# Reshaping an antibody interface against a DsrE family protein

The target is a DsrE family protein from Nitrospirota. Its binding site spans helices, strands and loops, combining exposed hydrophobic side chains with a few charged ones.

Target sequence: MKRKVGFLLALPPNDPSAATVQGLAQAALQAGHEVYLYLIDEGVKNMPEAGYLALAREGAKVFVCAYGCQQHHVPTDSVDPAVSLCGLVVLSGLIDACDPFLSFT

The starting binder is an antibody Fv: VH: EVTLKESGPALVKPTQTLTLTCTFSGFSLSTIGFDAGWIRQPPGKALEWLANIYGDIFNGYNPSLKNRLTISKDTSKNQVVLTMTNMDPVDTATYYCARRDYDVFAVWGQGTMVTVSS VL: DIQMTQSPSSLSASVGDRVTITCLASEDILEFLAWYQQKPGKAPKLLIYAADTLESGVPSRFSGSGSGTDYTLTISSLQPEDFATYYCQQLLLTPYTFGGGTKVEIK

Binder residues are labelled heavy or light, and the rest belong to the target. Numbering runs sequentially along each chain, without an antibody scheme. All structures and binding effects here are computed, not measured. Each trial modifies the baseline, the best design so far, and only improvements are carried forward.

## Trial 1

Three mutations come together: heavy Asp103 to Gly, light Asp28 to Thr and light Leu92 to Tyr. The original residues respectively touch Val90, form a salt bridge with Lys4 and rest against Phe63. Following these mutations, the complex is predicted to be far less stable. No reliable pose emerges, so the lost charges cannot be separated from the added bulk as causes.

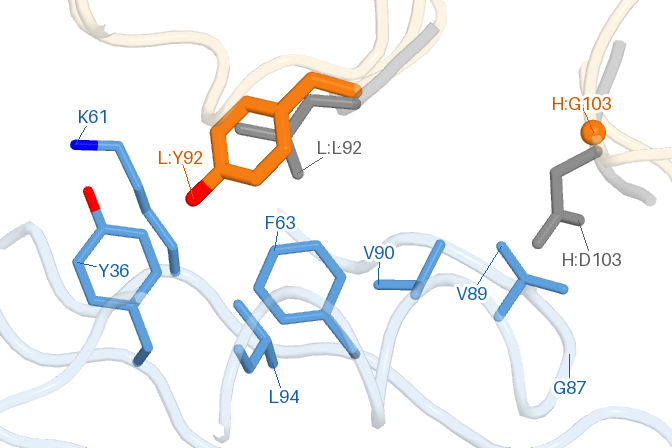
Light Leu92 to Tyr and heavy Asp103 to Gly are overlaid on the earlier pose, with old side chains gray, new ones orange and target residues, including Phe63 and Val90, blue. Only one of the repeated predictions is pictured each time, with dashes for its possible hydrogen bonds; a bond that most other predictions lack is treated as absent in the text.

## Trial 2

Heavy Phe58 to Tyr adds a hydroxyl to a ring touching Ala66, Cys69, Thr76 and Leu85, while light Leu93 to Ile reshapes a contact with Lys61 and Phe63. The pair stabilizes the modelled complex and joins the baseline.

The pose shifts. Heavy Tyr58 retains Ala66 and Leu85, light Ile93 keeps its partners, and heavy Ile57 reaches Ala66, while heavy Ile32 leaves Tyr67 and heavy Tyr54 leaves Leu85. These conservative changes may seat the binder better, though neither can be credited alone.

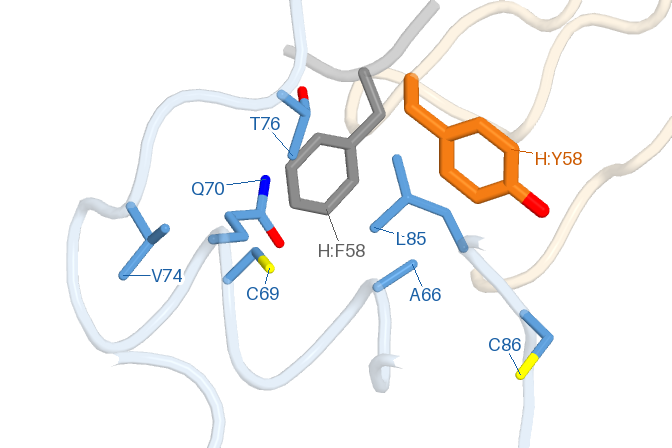
Heavy Phe58 to Tyr is shown with target Ala66, Cys69, Thr76 and Leu85.

## Trial 3

The mutations are light Leu30 to Phe, at a contact with Lys4, Tyr36 and Ala97; light Phe32 to Tyr, over Val89, Val90 and Gly93; and light Leu92 to Asp, against Phe63. The variant's predicted grip loosens sharply. Its placement is uncertain, but extra bulk and polarity plausibly disrupt this largely hydrophobic surface.

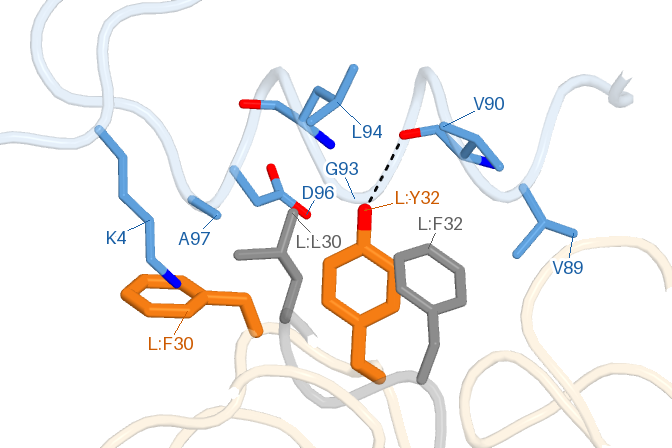
Light Phe32 to Tyr and light Leu30 to Phe appear with target Lys4, Val89, Gly93 and Ala97.

## Trial 4

Heavy Tyr54 to Lys replaces a ring touching Ala66. Heavy Ile57 to Val shortens a residue that meets Ala66, Tyr67 and Gln70 and makes a backbone hydrogen bond with Thr76. Light Phe32 to Leu removes the ring over Val89, Val90 and Gly93. The binder is expected to end up binding far worse.

Heavy Lys54 touches Ala66 and bonds to the Leu85 backbone, but heavy Val57 only grazes Thr76, and light Leu32 misses Gly93. Contacts gained elsewhere apparently cannot offset the thinner packing.

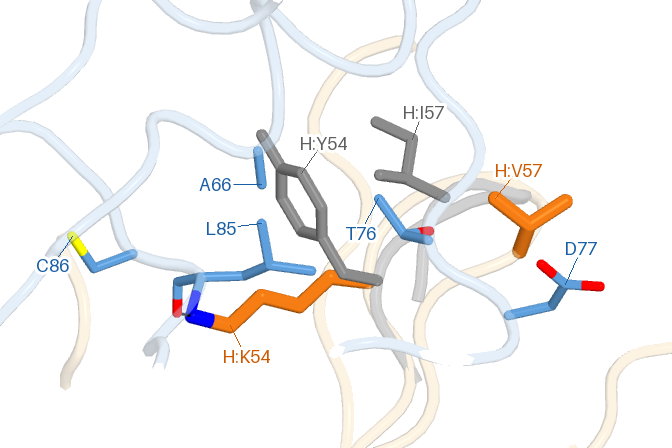
Heavy Ile57 to Val and heavy Tyr54 to Lys appear near target Ala66, Thr76 and Leu85, with the old binder overlaid on the new pose.

## Trial 5

Light Leu91 to Tyr enlarges a CDR-L3 residue with no persistent target contact. Predicted engagement is essentially unchanged. The tyrosine finds no partner either, which probably explains the tolerance. Elsewhere, heavy Ile32 regains Tyr67 and heavy Ile57 loses Ala66.

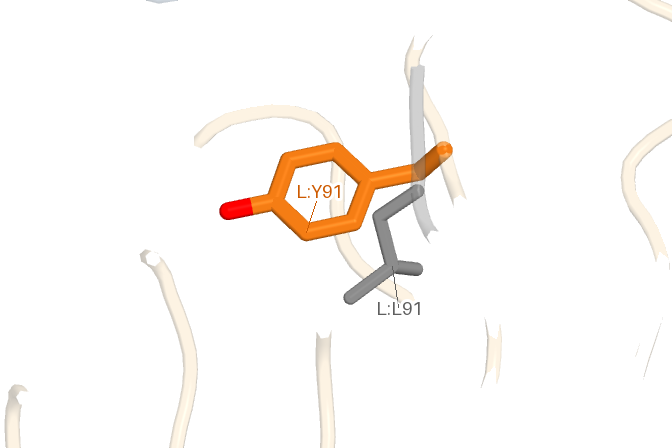
Light Leu91 to Tyr is shown with no target residue close enough to draw.

## Trial 6

Heavy Arg100 to Leu changes a CDR-H3 residue without a steady partner, and heavy Tyr102 to Gln changes one that brushes Val89. Light Asp28 to Glu lengthens an acid paired with Lys4 but close to the negative Glu34. Following these mutations, the computed complex is more stable, and all three enter the baseline.

Light Glu28 keeps the salt bridge, lies against Lys4 and, in this model, clears Glu34. Its reach may help, but the heavy mutations could also contribute indirectly, although they gain no contacts. Heavy Ile57 loses its backbone bond with Thr76.

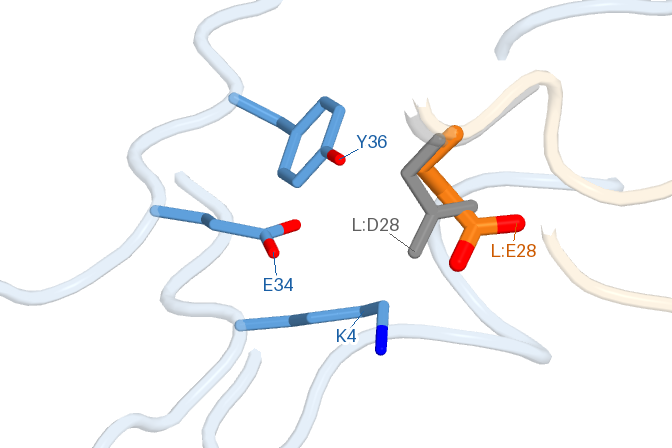
Light Asp28 to Glu is shown with target Lys4, Glu34 and Tyr36.

## Trial 7

Light Glu27 to Asp shortens the acid paired with Lys61, and light Leu30 to Gln puts an amide where leucine meets Lys4, Tyr36 and Ala97. The pair is predicted to destabilize the complex greatly. Without a trustworthy pose, a strained salt bridge and lost hydrophobic packing remain conjectures.

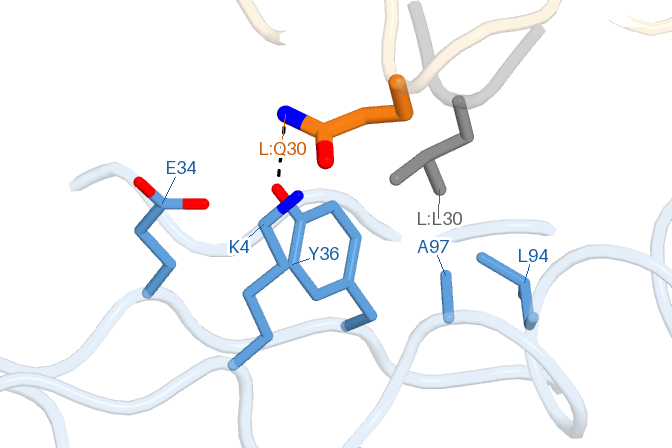
Light Leu30 to Gln appears with target Lys4, Tyr36 and Ala97.

## Trial 8

Light Phe32 to Tyr now comes alone, on the CDR-L1 ring covering Val89, Val90 and Gly93. The modelled grip loosens markedly. The tyrosine hydrogen bonds to the backbones of Val89 and Gly93, yet keeps its packing only with Gly93. The new bonds probably fail to repay the cost of stripping water from the hydroxyl and losing nonpolar contact with the valines.

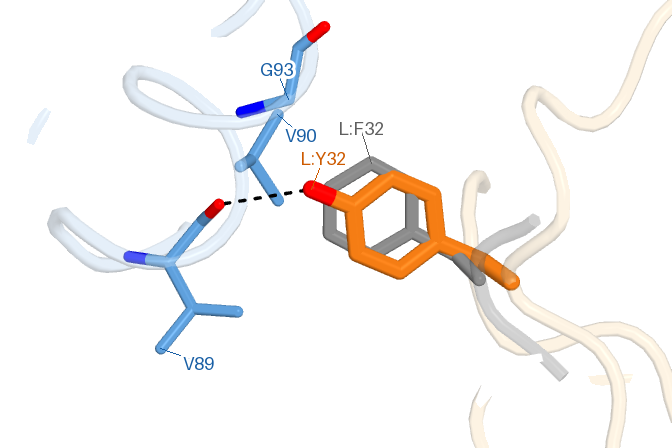
Light Phe32 to Tyr is shown with target Val89, Val90 and Gly93.

## Trial 9

Light Leu30 to Phe, also alone, enlarges the side chain against Lys4, Tyr36 and Ala97. The binder ends up with far worse predicted binding. The ring keeps Tyr36 and Ala97 but trades Lys4 for Leu94, while heavy Asp103 loses Val89. It may be too bulky to fit without disturbing the wider interface.

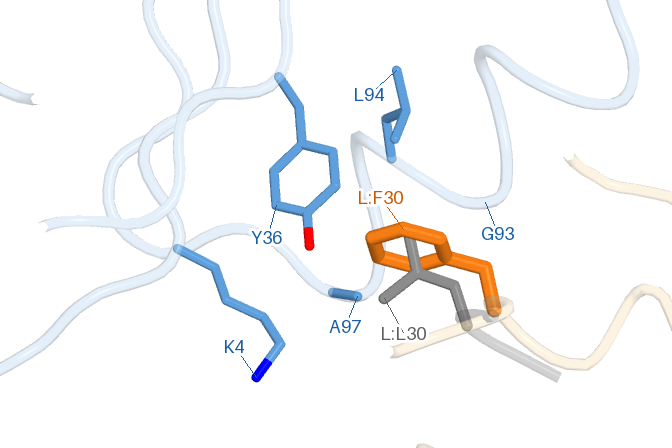
Light Leu30 to Phe appears with target Lys4, Tyr36, Leu94 and Ala97.

## Trial 10

Heavy Phe34 to Val shrinks a CDR-H1 residue that makes no lasting target contact. The outcome for computed engagement is little change. Valine also stays clear, suggesting that the interface does not depend on this ring.

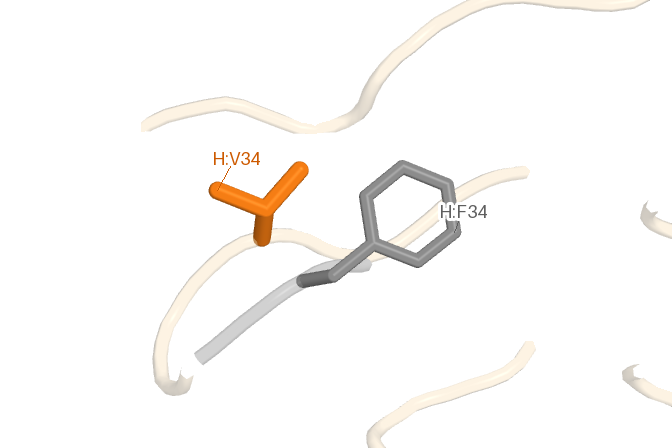
Heavy Phe34 to Val is shown with no target residue in drawing range.

## Trial 11

Heavy Tyr54 to Glu removes a ring touching Ala66 and Cys86, heavy Asp56 to Ser alters a residue making a backbone hydrogen bond with Gln70, and light Leu92 to Ile moves a branch beside Phe63. Following these mutations, the predicted complex is much less stable.

The pose shifts and both heavy positions disengage, while light Ile92 still meets Phe63. Losing the CDR-H2 contacts is a plausible cause, though isoleucine's shape may also matter.

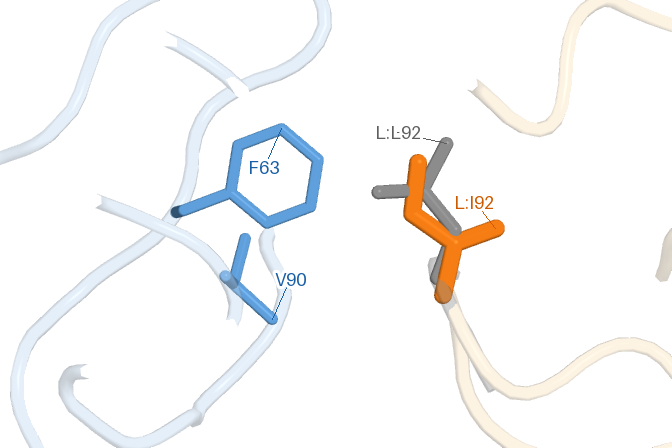
Light Leu92 to Ile appears with target Phe63 and Val90.

## Trial 12

Heavy Asp56 to His changes the residue bonded to Gln70, and light Leu30 to Val trims the contact with Lys4, Tyr36 and Ala97. Together they leave predicted stability about the same. The histidine has no steady partner, and the valine retains only Tyr36. Light position 30 thus seems to tolerate a smaller aliphatic group better than a ring.

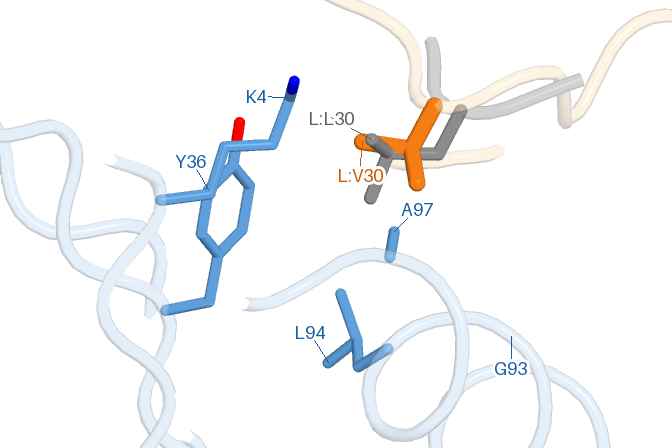
Light Leu30 to Val is shown with target Lys4, Tyr36 and Ala97.

## Trial 13

Light Glu27 to Gln neutralizes the salt-bridge partner of Lys61. The variant's grip is predicted to loosen. Glutamine merely brushes the lysine, and since it is nearly the size of glutamate, the missing charge is the likely cause.

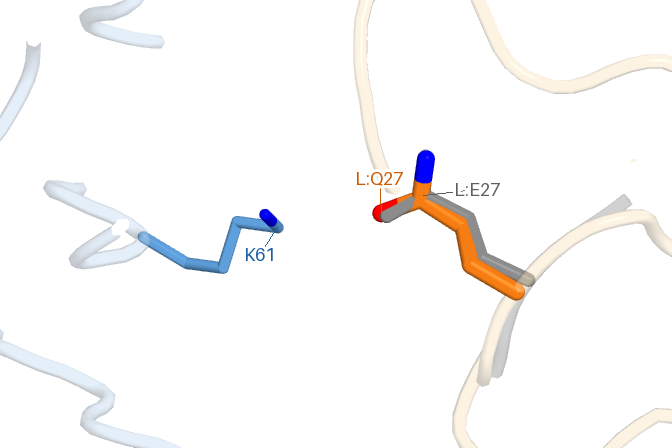
Light Glu27 to Gln appears beside target Lys61.

## Trial 14

Heavy Ile57 to Gly removes a side chain touching Ala66 and Gln70, heavy Asn59 to Thr alters one skimming Thr76 and Leu85, and light Glu28 to Asp shortens the partner of Lys4. The binder is expected to bind about as well as before.

Heavy Gly57 loses contact, but heavy Thr59 makes a backbone hydrogen bond with Thr76, heavy Asp56 settles against Gln70, and heavy Asp103 bonds to the Gly87 backbone. Light Asp28 keeps the salt bridge while approaching Glu34. Gains and losses may cancel.

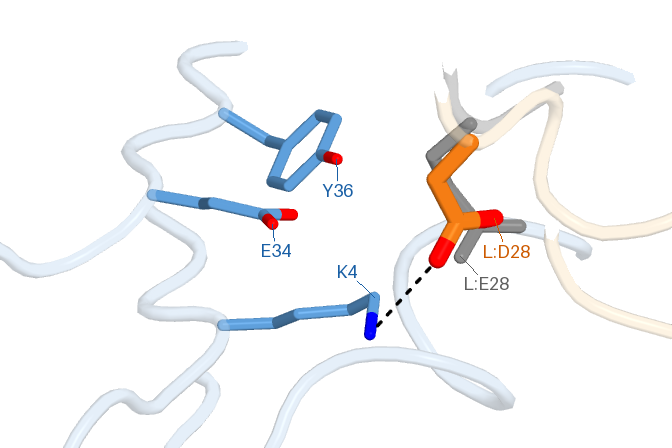
Light Glu28 to Asp is shown with target Lys4, Glu34 and Tyr36.

## Trial 15

Heavy Asp35 to Pro replaces a hydrogen-bond partner of Tyr67, and light Ile93 to Asn makes the residue against Lys61 and Phe63 polar. The outcome is a large loss in predicted engagement.

Proline makes no steady contact, asparagine exchanges the old packing for a hydrogen bond to Ser84, and light Phe32 loses Val89. Either mutation could be responsible, and proline might also distort its loop.

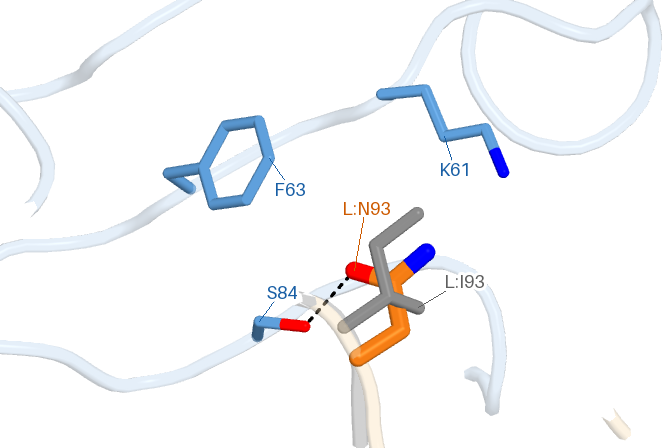
Light Ile93 to Asn appears with target Lys61, Phe63 and Ser84.

## Trial 16

Heavy Ile32 to Ser puts a small polar residue at a CDR-H1 position currently without a steady target contact. Following this mutation, the modelled complex is more stable, and the serine joins the baseline.

It makes no lasting contact either, although heavy Asp103 gains a hydrogen bond to the Val89 backbone. The local contacts do not explain the improvement, which may be indirect.

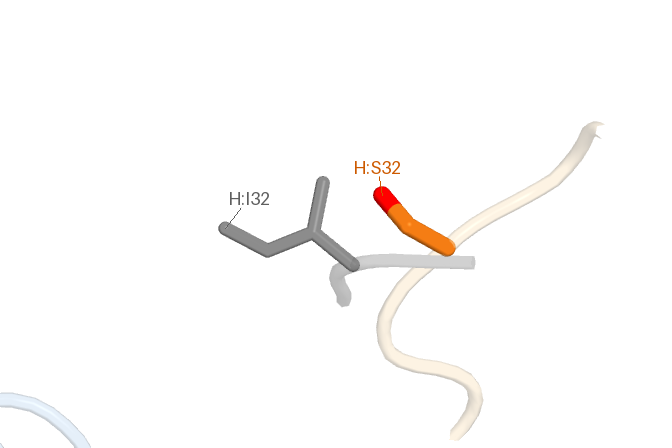
Heavy Ile32 to Ser is shown with no target residue near enough to include.

## Trial 17

Light Leu92 to Thr places a shorter, more polar side chain at the contact with Phe63. This is predicted to destabilize the complex severely, and no dependable pose results. Tyrosine, aspartate and isoleucine here also accompanied large losses, albeit alongside other mutations, so both leucine's shape and its hydrophobicity probably matter.

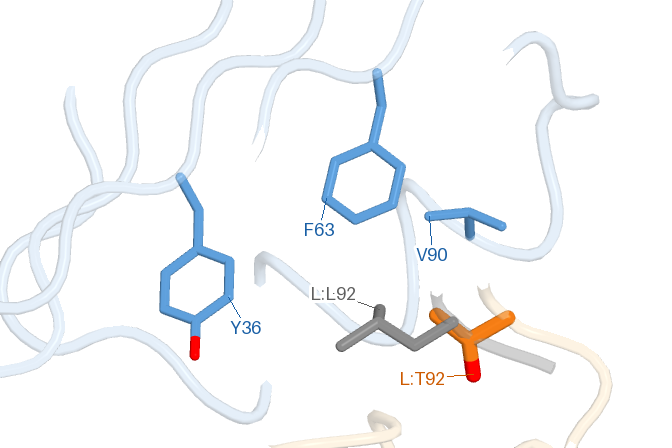
Light Leu92 to Thr appears with target Tyr36, Phe63 and Val90.

## Trial 18

Heavy Asn59 to Thr, now alone, changes a residue in glancing contact with Thr76 and Leu85. The computed grip loosens. Threonine touches them just as lightly. Heavy Tyr54 trades Tyr67 for a bond to the Leu85 backbone, heavy Asp103 bonds to the Gly87 backbone, and light Thr94 loses a hydrogen bond to Ser84. These scattered changes offer no clear cause, and the neutral result in trial 14 suggests that context matters.

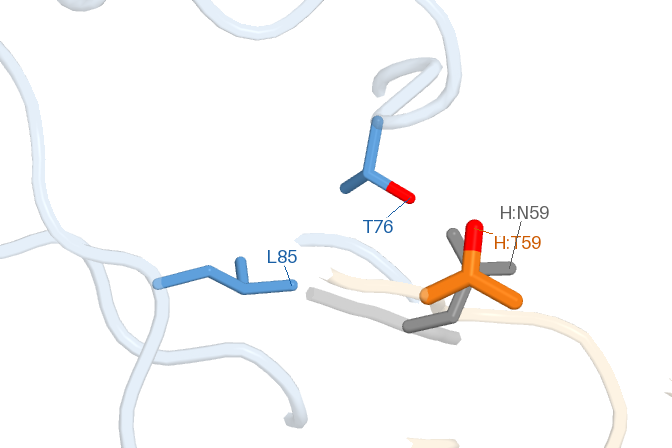
Heavy Asn59 to Thr is shown with target Thr76 and Leu85.

## The resulting design and what the target favors

The best design is the baseline set in trial 16: VH: EVTLKESGPALVKPTQTLTLTCTFSGFSLSTSGFDAGWIRQPPGKALEWLANIYGDIYNGYNPSLKNRLTISKDTSKNQVVLTMTNMDPVDTATYYCARLDQDVFAVWGQGTMVTVSS VL: DIQMTQSPSSLSASVGDRVTITCLASEEILEFLAWYQQKPGKAPKLLIYAADTLESGVPSRFSGSGSGTDYTLTISSLQPEDFATYYCQQLLITPYTFGGGTKVEIK

It carries heavy Ser32, Tyr58, Leu100 and Gln102, together with light Glu28 and Ile93. It is predicted to bind far better than the starting design, with moderate confidence in the modelled interface.

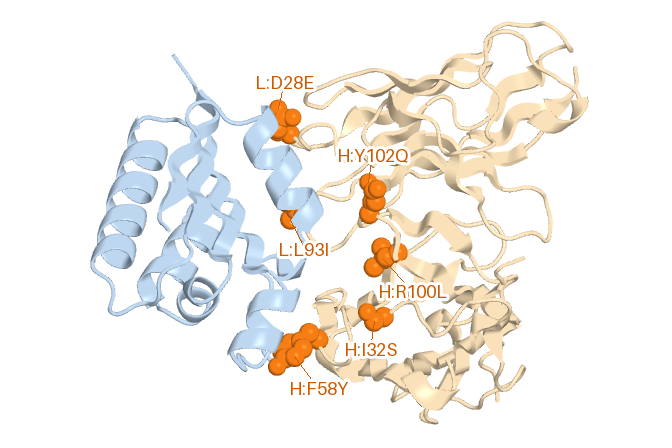
The whole final complex shows the target in pale blue, the binder in pale orange and side chains that differ from the start as orange spheres.

The predictions favor closely fitted nonpolar side chains on the light chain: leucine at light 92 against Phe63, phenylalanine at light 32 over Val89, Val90 and Gly93, a modest aliphatic residue at light 30 by Tyr36, and isoleucine or leucine at light 93 against Lys61 and Phe63. Beside these, they favor glutamate at light 27 for Lys61 and an acid at light 28 for Lys4, although even light Glu28 lies near the like-charged Glu34 in the final model.

On the heavy chain, the favored design sets heavy Tyr54 against Ala66, Tyr67 and Cys86, and heavy Tyr58 against Cys69, Gln70 and Thr76. Hydrogen bonds link heavy Asp35 to Tyr67, heavy Tyr58 to the Cys69 backbone and heavy Asp103 to the Val89 backbone, though none of these binder positions was varied alone. Single mutations favor serine over isoleucine at heavy 32 and asparagine over threonine at heavy 59.

The predictions argue against neutralizing light 27, putting a bulky ring at light 30, or adding polarity at light 32 or 92. On this hydrophobic patch, they favor preserving the packing over trading it for new hydrogen bonds.